Q: Which surface does this nanobody cover on its target, an ArsR-type helix-turn-helix protein from the TACK group of archaea?

The target sequence is: MSIQEVREKLKVYRALDNEIRLRILLTLSKESPLAFSDIVRRVGVEKGLLAYHIGVLKSVGLVECRYERHSSKLSKYWLTDKARKVLKELNLI

The starting nanobody is: QVQLVETGGGLVQPGGSLRLSCTASGFTSKPIIMTWYRQAPGKQRELVAVIITFIGLANYTDSVRGRFTISRDNTKNMVYLQMNSLKPEDTAVYYCNVIGNESWGQGTQVTVSS

Predicted structure:
Amino acid sequence: MSIQEVREKLKVYRALDNEIRLRILLTLSKESPLAFSDIVRRVGVEKGLLAYHIGVLKSVGLVECRYERHSSKLSKYWLTDKARKVLKELNLI
Amino acid sequence: QVQLVETGGGLVQPGGSLRLSCTASGFTSKPIIMTWYRQAPGKQRELVAVIITFIGLANYTDSVRGRFTISRDNTKNMVYLQMNSLKPEDTAVYYCNVIGNESWGQGTQVTVSS
């Protein structure tokens, strides 16, 4: 494993080391995609805080967002293949 | 300075039991995901068990499922690995860690032989 690959893996692991981010990932592992409001309801945190943590997960490639052009409410979020692989490697799913 | 101290290893006959302990200190915030790994001579370090501390969810690699139990004392920042029905193939140095931590403790040797 190269030094660059180790650094990228550590970024992912540090993103996992947060209770809210873990709840988001585990929620999406059970049901993807979900709307932002569904994630808010299931994780149970304030919208701004959720948006921040989703942003962190997106930045390391663990969550994707797709905007649906017909409705401002229909951004959908799902667990990426990268996230499923990491969670399986750590036996978290 | 982060420190990981593993204890409880030893020599045991097949079918025996050992309880490993891990003290994790020097962290800025309480660790969320705690792990046990093991490394046999000439092999890569492999994940054995994981616990998500705030919900108590534990999981295991297939070779130890049903024989090993990971647990945590929430009041002491300690993680345990109860190892039952030990087999010679469980012989290894056992390491604990927390997710995202780059350093390792010295580990504790577990040797299973007749």

A: It covers two helices near the target's N-terminus, from Leu10 to Arg23, and the C-terminal stretch from Leu90 to Leu92. This surface mixes leucines with charged and polar side chains. Nanobody residues are numbered sequentially, without an antibody numbering scheme. All structures and outcomes here are computed, and none is a laboratory measurement.

Q: How would you describe the impact of the nanobody mutation Ile32Val on binding?

A: Positive, by prediction. In CDR1, Ile32 rests against the target's Asp17. Valine keeps that contact, adds a backbone hydrogen bond to Asp17, and also meets Asn18 and Glu19. Being one carbon smaller, it may let the loop settle closer. This variant becomes the parent sequence.

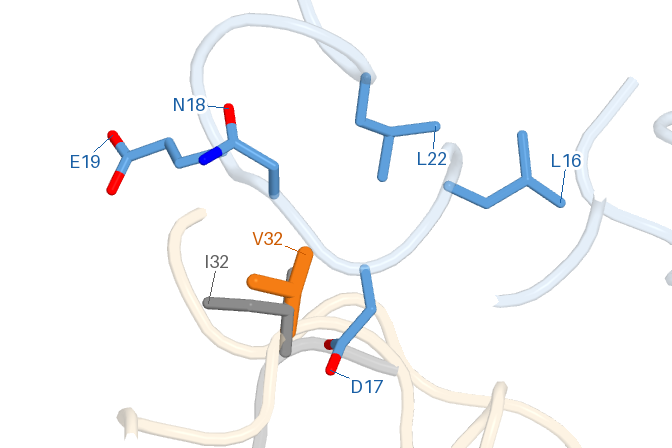
Ile32Val near target Asp17, Asn18 and Glu19, with the old side chain gray, the new one orange and target residues blue. In every panel, a dashed line is a polar contact in that particular model; a bond that most other predictions lack is treated as absent in the text.

Q: Is the Ile99Leu variant a stronger binder than the parent sequence?

A: No, it is predicted to be much weaker. Ile99, in CDR3, lies against the target's Tyr13, Asp17 and Leu90, and with leucine no reliable complex emerges. The two side chains are equal in size but branch at different carbons, which suggests that shape matters here.

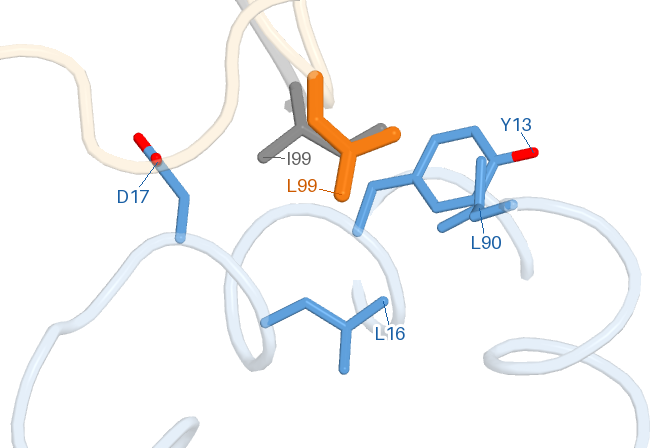
Ile99Leu beside target Tyr13, Leu16, Asp17 and Leu90.

Q: Would Asn59Tyr bind more weakly than the parent sequence, or more strongly?

A: Far more weakly, most likely, by prediction. Asn59, in CDR2, sits against the target's Asn91 and hydrogen-bonds to its backbone. Tyrosine leaves the docking uncertain, perhaps because its ring cannot fit where the short amide does.

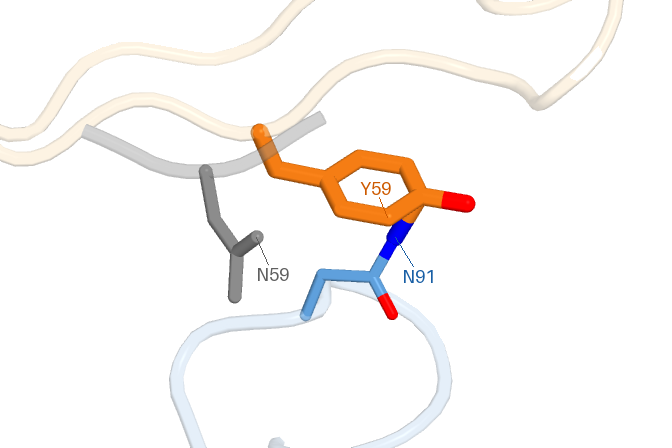
Asn59Tyr beside target Asn91.

Q: Is it correct to say that Asn59Gln outperforms the parent sequence?

A: No, it is expected to underperform badly, with no dependable binding mode. Glutamine keeps the amide but carries it one carbon farther out, so the bond to the target's Asn91 backbone seems to require the right reach as well as the right chemistry.

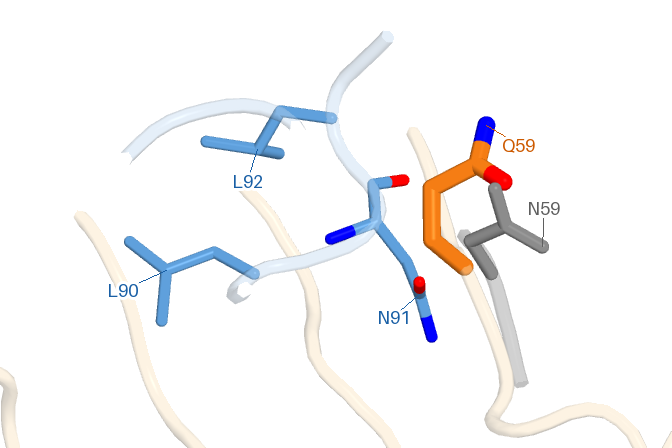
Asn59Gln beside target Leu90, Asn91 and Leu92.

Q: Should Pro31Ser be considered a gain-of-binding variant?

A: No, it is predicted to lose binding. Either residue at this CDR1 position only grazes the target's Asp17, and the nanobody's Ile33 even gains contact with target Leu16, so the contacts do not explain the loss. Proline may help by stiffening the loop.

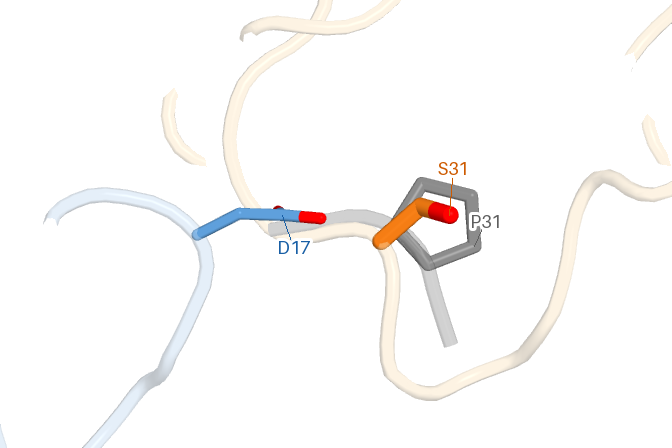
Pro31Ser near target Asp17.

Q: What is the effect of Phe54Lys on binding?

A: Negative, and heavily so in the prediction. The Phe54 ring in CDR2 lies across the target's Glu19, Leu22 and Arg23, and lysine gives no credible placement. Although it might pair with Glu19, it would bring positive charge near Arg23 and offer Leu22 no broad hydrophobic face.

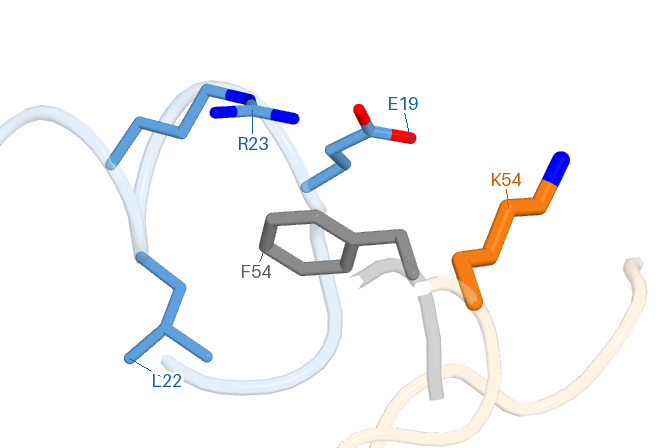
Phe54Lys laid onto the earlier design's pose, with target Glu19, Leu22 and Arg23.

Q: How would you describe the impact of Phe54Ala?

A: Strongly negative, as modelled, and again the complex is uncertain. Alanine adds no charge and simply removes the ring. That points to the ring's coverage of target Leu22 and the aliphatic stems of Glu19 and Arg23 as the valuable feature.

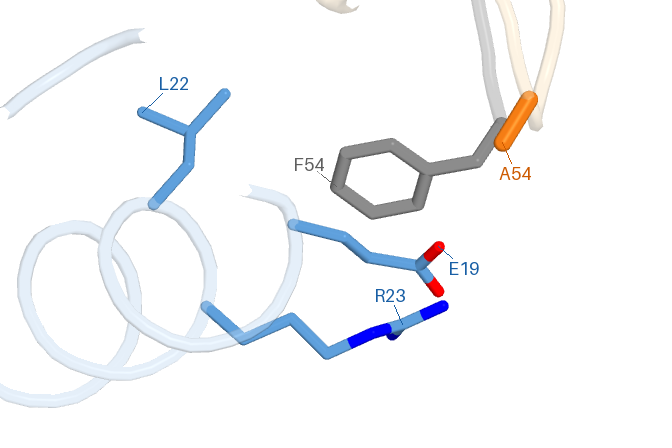
Phe54Ala laid onto the earlier design's pose, with target Glu19, Leu22 and Arg23.

Q: Is Ile99Trp a stronger binder than the parent sequence?

A: No, its predicted binding is far weaker, and no trustworthy arrangement appears. A site between the target's Tyr13 and Leu90 that disfavors even leucine probably cannot accommodate a bulky indole.

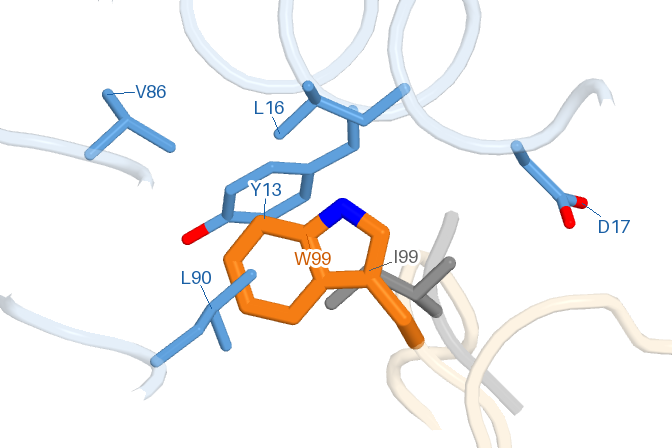
Ile99Trp among target Tyr13, Leu16, Asp17, Val86 and Leu90.

Q: Would Ser29Arg bind more weakly or more strongly?

A: More strongly, the prediction suggests. Neither serine nor arginine holds a consistent contact from this CDR1 position in this comparison, so the contacts offer no explanation. Attraction to acidic target residues such as Asp17 is one possibility. The parent sequence is now Ser29Arg+Ile32Val.

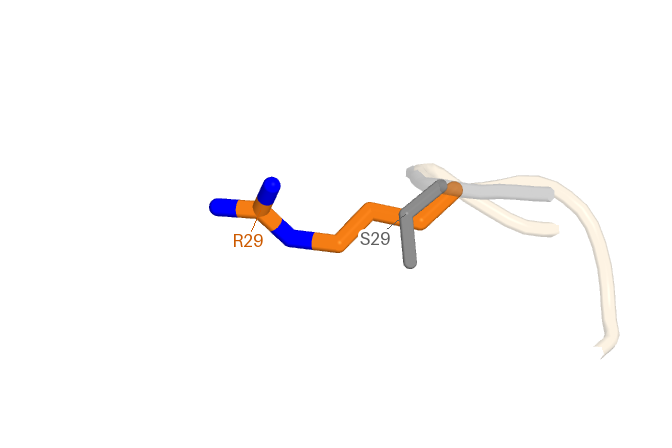
Ser29Arg, with no target residue close enough to be drawn.

Q: Is it correct to say that Leu57Tyr outperforms this parent sequence?

A: Yes, by a wide predicted margin. Leu57, in CDR2, has no lasting contact with the target. Tyrosine lies against the target's Asn91 and Leu92 and hydrogen-bonds to the backbone of both, while the nanobody's Ile33 picks up target Leu16. A longer side chain with a polar tip may suit this edge of the site. The mutation joins the parent sequence.

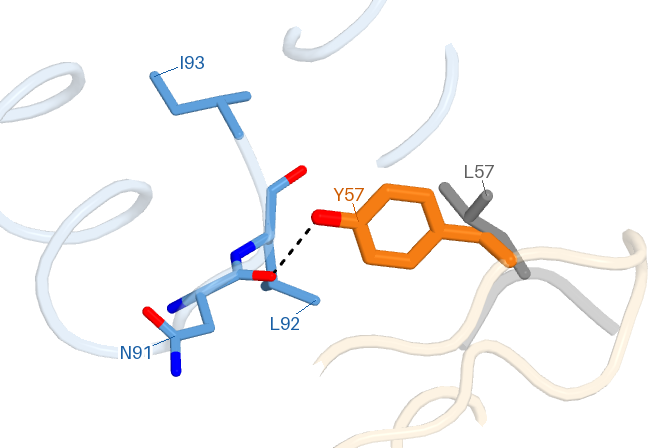
Leu57Tyr beside target Asn91, Leu92 and Ile93.

Q: Should Phe54Tyr be considered a gain-of-binding variant?

A: No, a large loss is predicted. The ring still meets the target's Glu19 and Arg23 but leaves Leu22. Elsewhere, the nanobody's Ile33 gains a backbone hydrogen bond to target Asp17 but loses Leu92, its Tyr57 no longer rests on Asn91, and its Ile99 loses Leu16. The added hydroxyl appears to unseat the ring and loosen the wider hydrophobic fit.

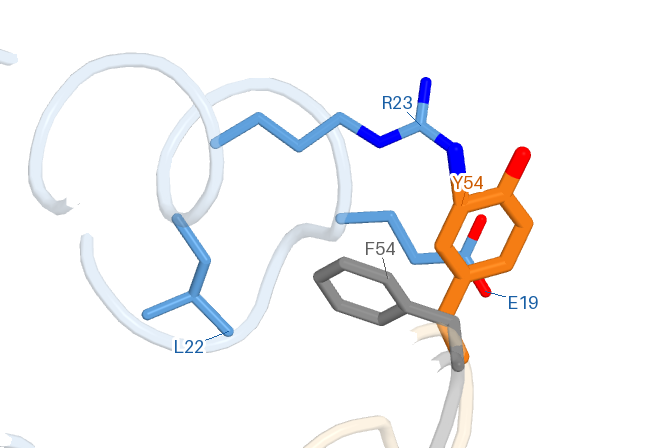
Phe54Tyr against target Glu19, Leu22 and Arg23.

Q: What is the effect of Ile99Leu on the current parent sequence?

A: Negative, with a steep predicted drop. This time leucine is modelled against the same target residues as isoleucine, Tyr13, Leu16 and Leu90, and the nanobody's Ile33 adds a backbone hydrogen bond to Asp17. Those contacts do not account for the drop, but the result on both backgrounds suggests a preference for isoleucine's branching.

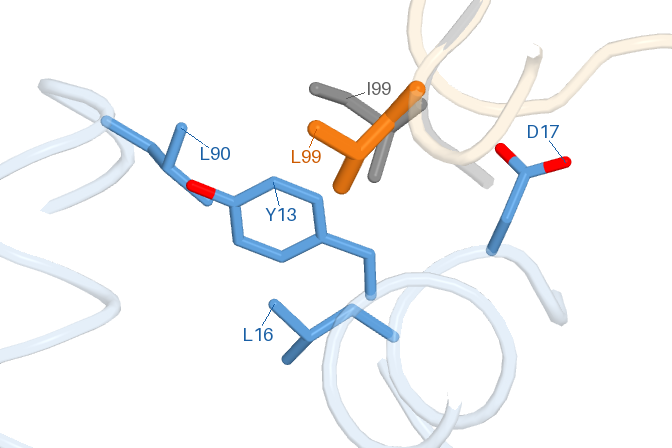
Ile99Leu among target Tyr13, Leu16, Asp17 and Leu90.

Q: How would you describe the impact of Asn59Leu?

A: Very negative in the prediction, which finds no convincing complex. Leucine is close to asparagine in shape, but its side chain cannot hydrogen-bond to the target's Asn91 backbone. Together with tyrosine and glutamine, it implies that this position needs both short length and polarity.

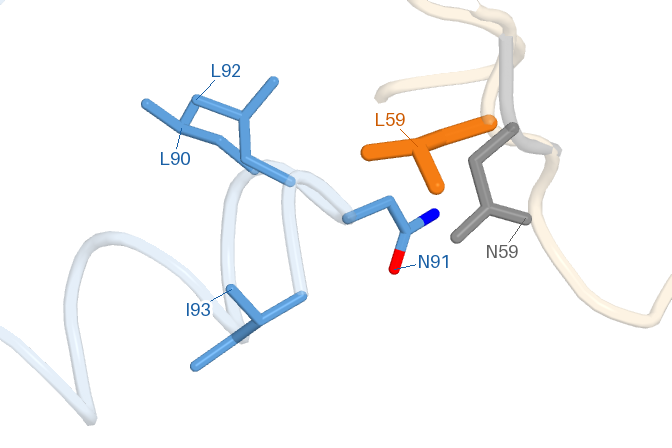
Asn59Leu laid onto the earlier design's pose, with target Leu90, Asn91, Leu92 and Ile93.

Q: Is Val32Arg a stronger binder than the parent sequence?

A: No, it is expected to be much weaker. Val32 now nestles against the target's Asp17, Asn18, Glu19 and Leu22, whereas arginine yields no reliable docking. Despite the acidic neighbors, a compact fit seems to matter more here than complementary charge.

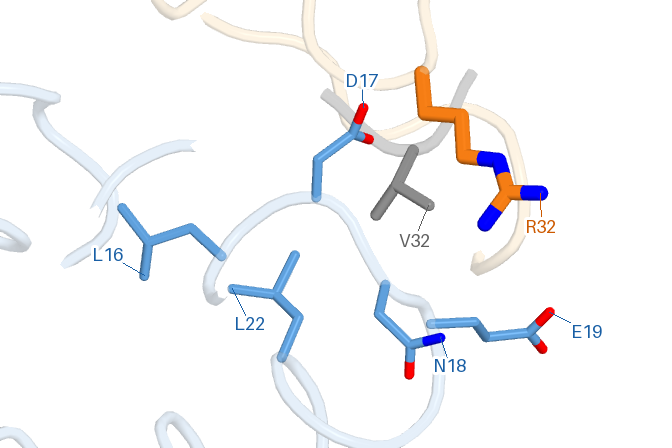
Val32Arg beside target Leu16, Asp17, Asn18, Glu19 and Leu22.

Q: Would Ile33Phe bind more weakly or more strongly?

A: Much more weakly, according to the prediction. Ile33, in CDR1, bridges the target's Leu16, Leu22 and Leu92. Phenylalanine is also hydrophobic, but the binding mode becomes doubtful, probably because its rigid ring crowds this leucine cluster.

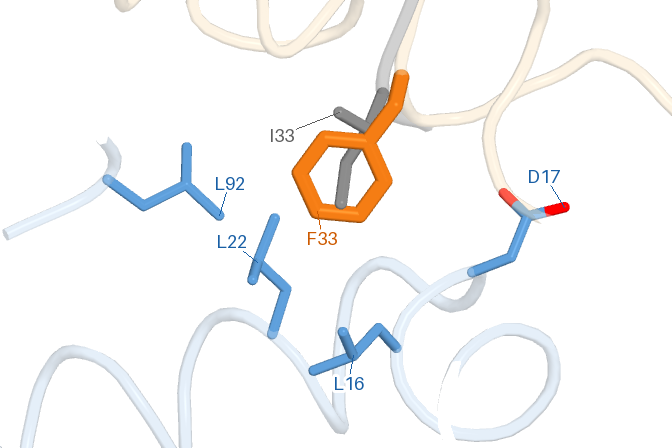
Ile33Phe among target Leu16, Asp17, Leu22 and Leu92.

Q: Is it correct to say that Tyr57Lys outperforms the parent sequence?

A: No, predicted performance is on par, and Tyr57 stays. Lysine gives up tyrosine's hydrogen bonds and snug contact with the target's Asn91 and Leu92, and merely brushes Leu92. Those interactions therefore seem dispensable, and cannot by themselves explain tyrosine's advantage over leucine. Tyrosine and lysine share length and a polar end, which may be what counts.

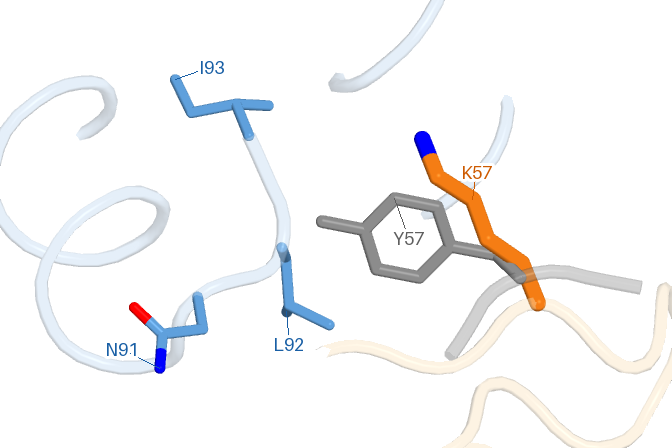
Tyr57Lys beside target Asn91, Leu92 and Ile93.

Q: Should Ile55Val be considered a gain-of-binding variant?

A: No, the computed effect is neutral, so the parent sequence is unchanged. Ile55, in CDR2, only skims the target's Arg23 and Leu26, and valine skims Arg23 alone. The nanobody's Ile33 also loses target Leu16, at no evident cost. Position 55 seems peripheral enough to spare a carbon.

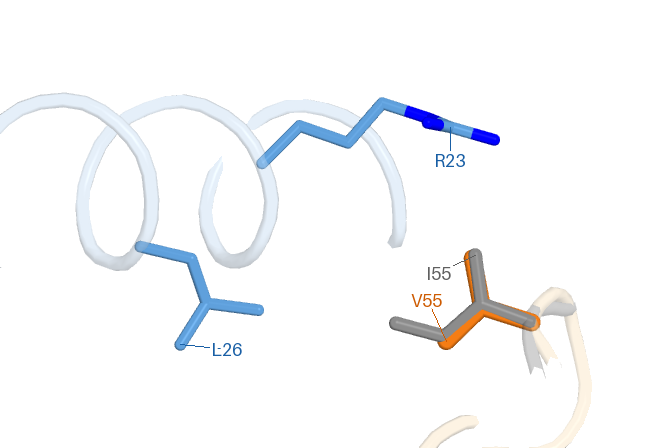
Ile55Val near target Arg23 and Leu26.

Q: What is the effect of Ile52Phe?

A: Negative, by a large predicted amount. Ile52, in CDR2, contacts the target's Leu22 and Leu92. Phenylalanine keeps Leu92 but trades Leu22 for Leu16 and Asp17, and the nanobody shifts. Its Ile33 loses Leu22 and Leu92, its Val32 leaves Asn18 and meets Arg14, and its Arg29 presses against that same like-charged target arginine. The ring apparently needs room that only a poorer placement provides.

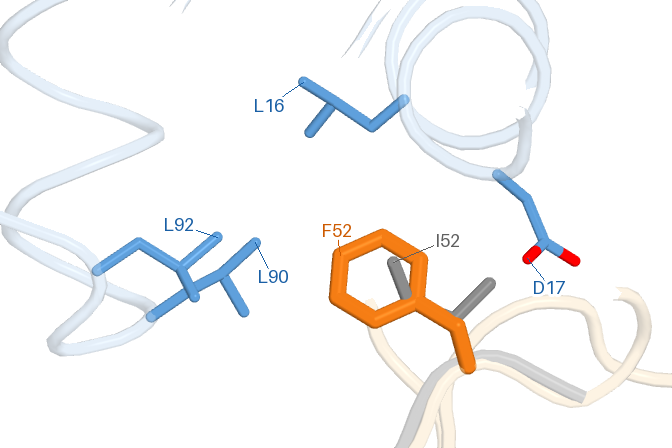
Ile52Phe with the old binder laid onto the new pose, beside target Leu16, Asp17, Leu90 and Leu92.

Q: Which design comes out best overall?

A: It is Ser29Arg+Ile32Val+Leu57Tyr, with a confidently modelled interface and far better predicted binding than the start. In this complex its Arg29 forms a salt bridge and a hydrogen bond with the target's Asp17, the latter to the backbone, although neither is evident when the mutation first enters.

Its sequence is: QVQLVETGGGLVQPGGSLRLSCTASGFTRKPVIMTWYRQAPGKQRELVAVIITFIGYANYTDSVRGRFTISRDNTKNMVYLQMNSLKPEDTAVYYCNVIGNESWGQGTQVTVSS

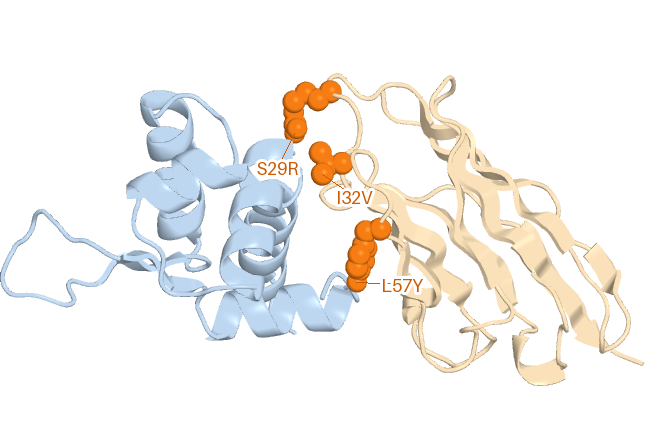
The whole final complex, with the target pale blue, the nanobody pale orange and side chains that differ from the start as orange spheres.

Q: What does this target want from a binder?

A: The predictions favor closely fitted hydrophobic side chains over the target's Tyr13, Leu16, Leu22, Leu90 and Leu92, supplied by the nanobody's Ile33, Ile52, Ile99 and Phe54. Around these they favor compact Val32 against the target's Asp17 to Glu19, Pro31 beside it, Arg29 near Asp17, and the short amide of Asn59 at the Asn91 backbone. Position 57 does well with tyrosine or lysine, and position 55 accepts isoleucine or valine. The nanobody's Leu47 and Val50 also contact the target's C-terminal stretch, and its Glu102 pairs with target Arg14, but their importance is untested.

The predictions disfavor aromatic bulk at nanobody positions 33, 52 and 99, arginine at 32, loss of the ring at 54, and a longer or nonpolar side chain at 59. Even conservative changes such as Ile99Leu, Phe54Tyr and Asn59Gln carry large predicted costs, so the core appears to want exact shapes, while the edges leave more freedom.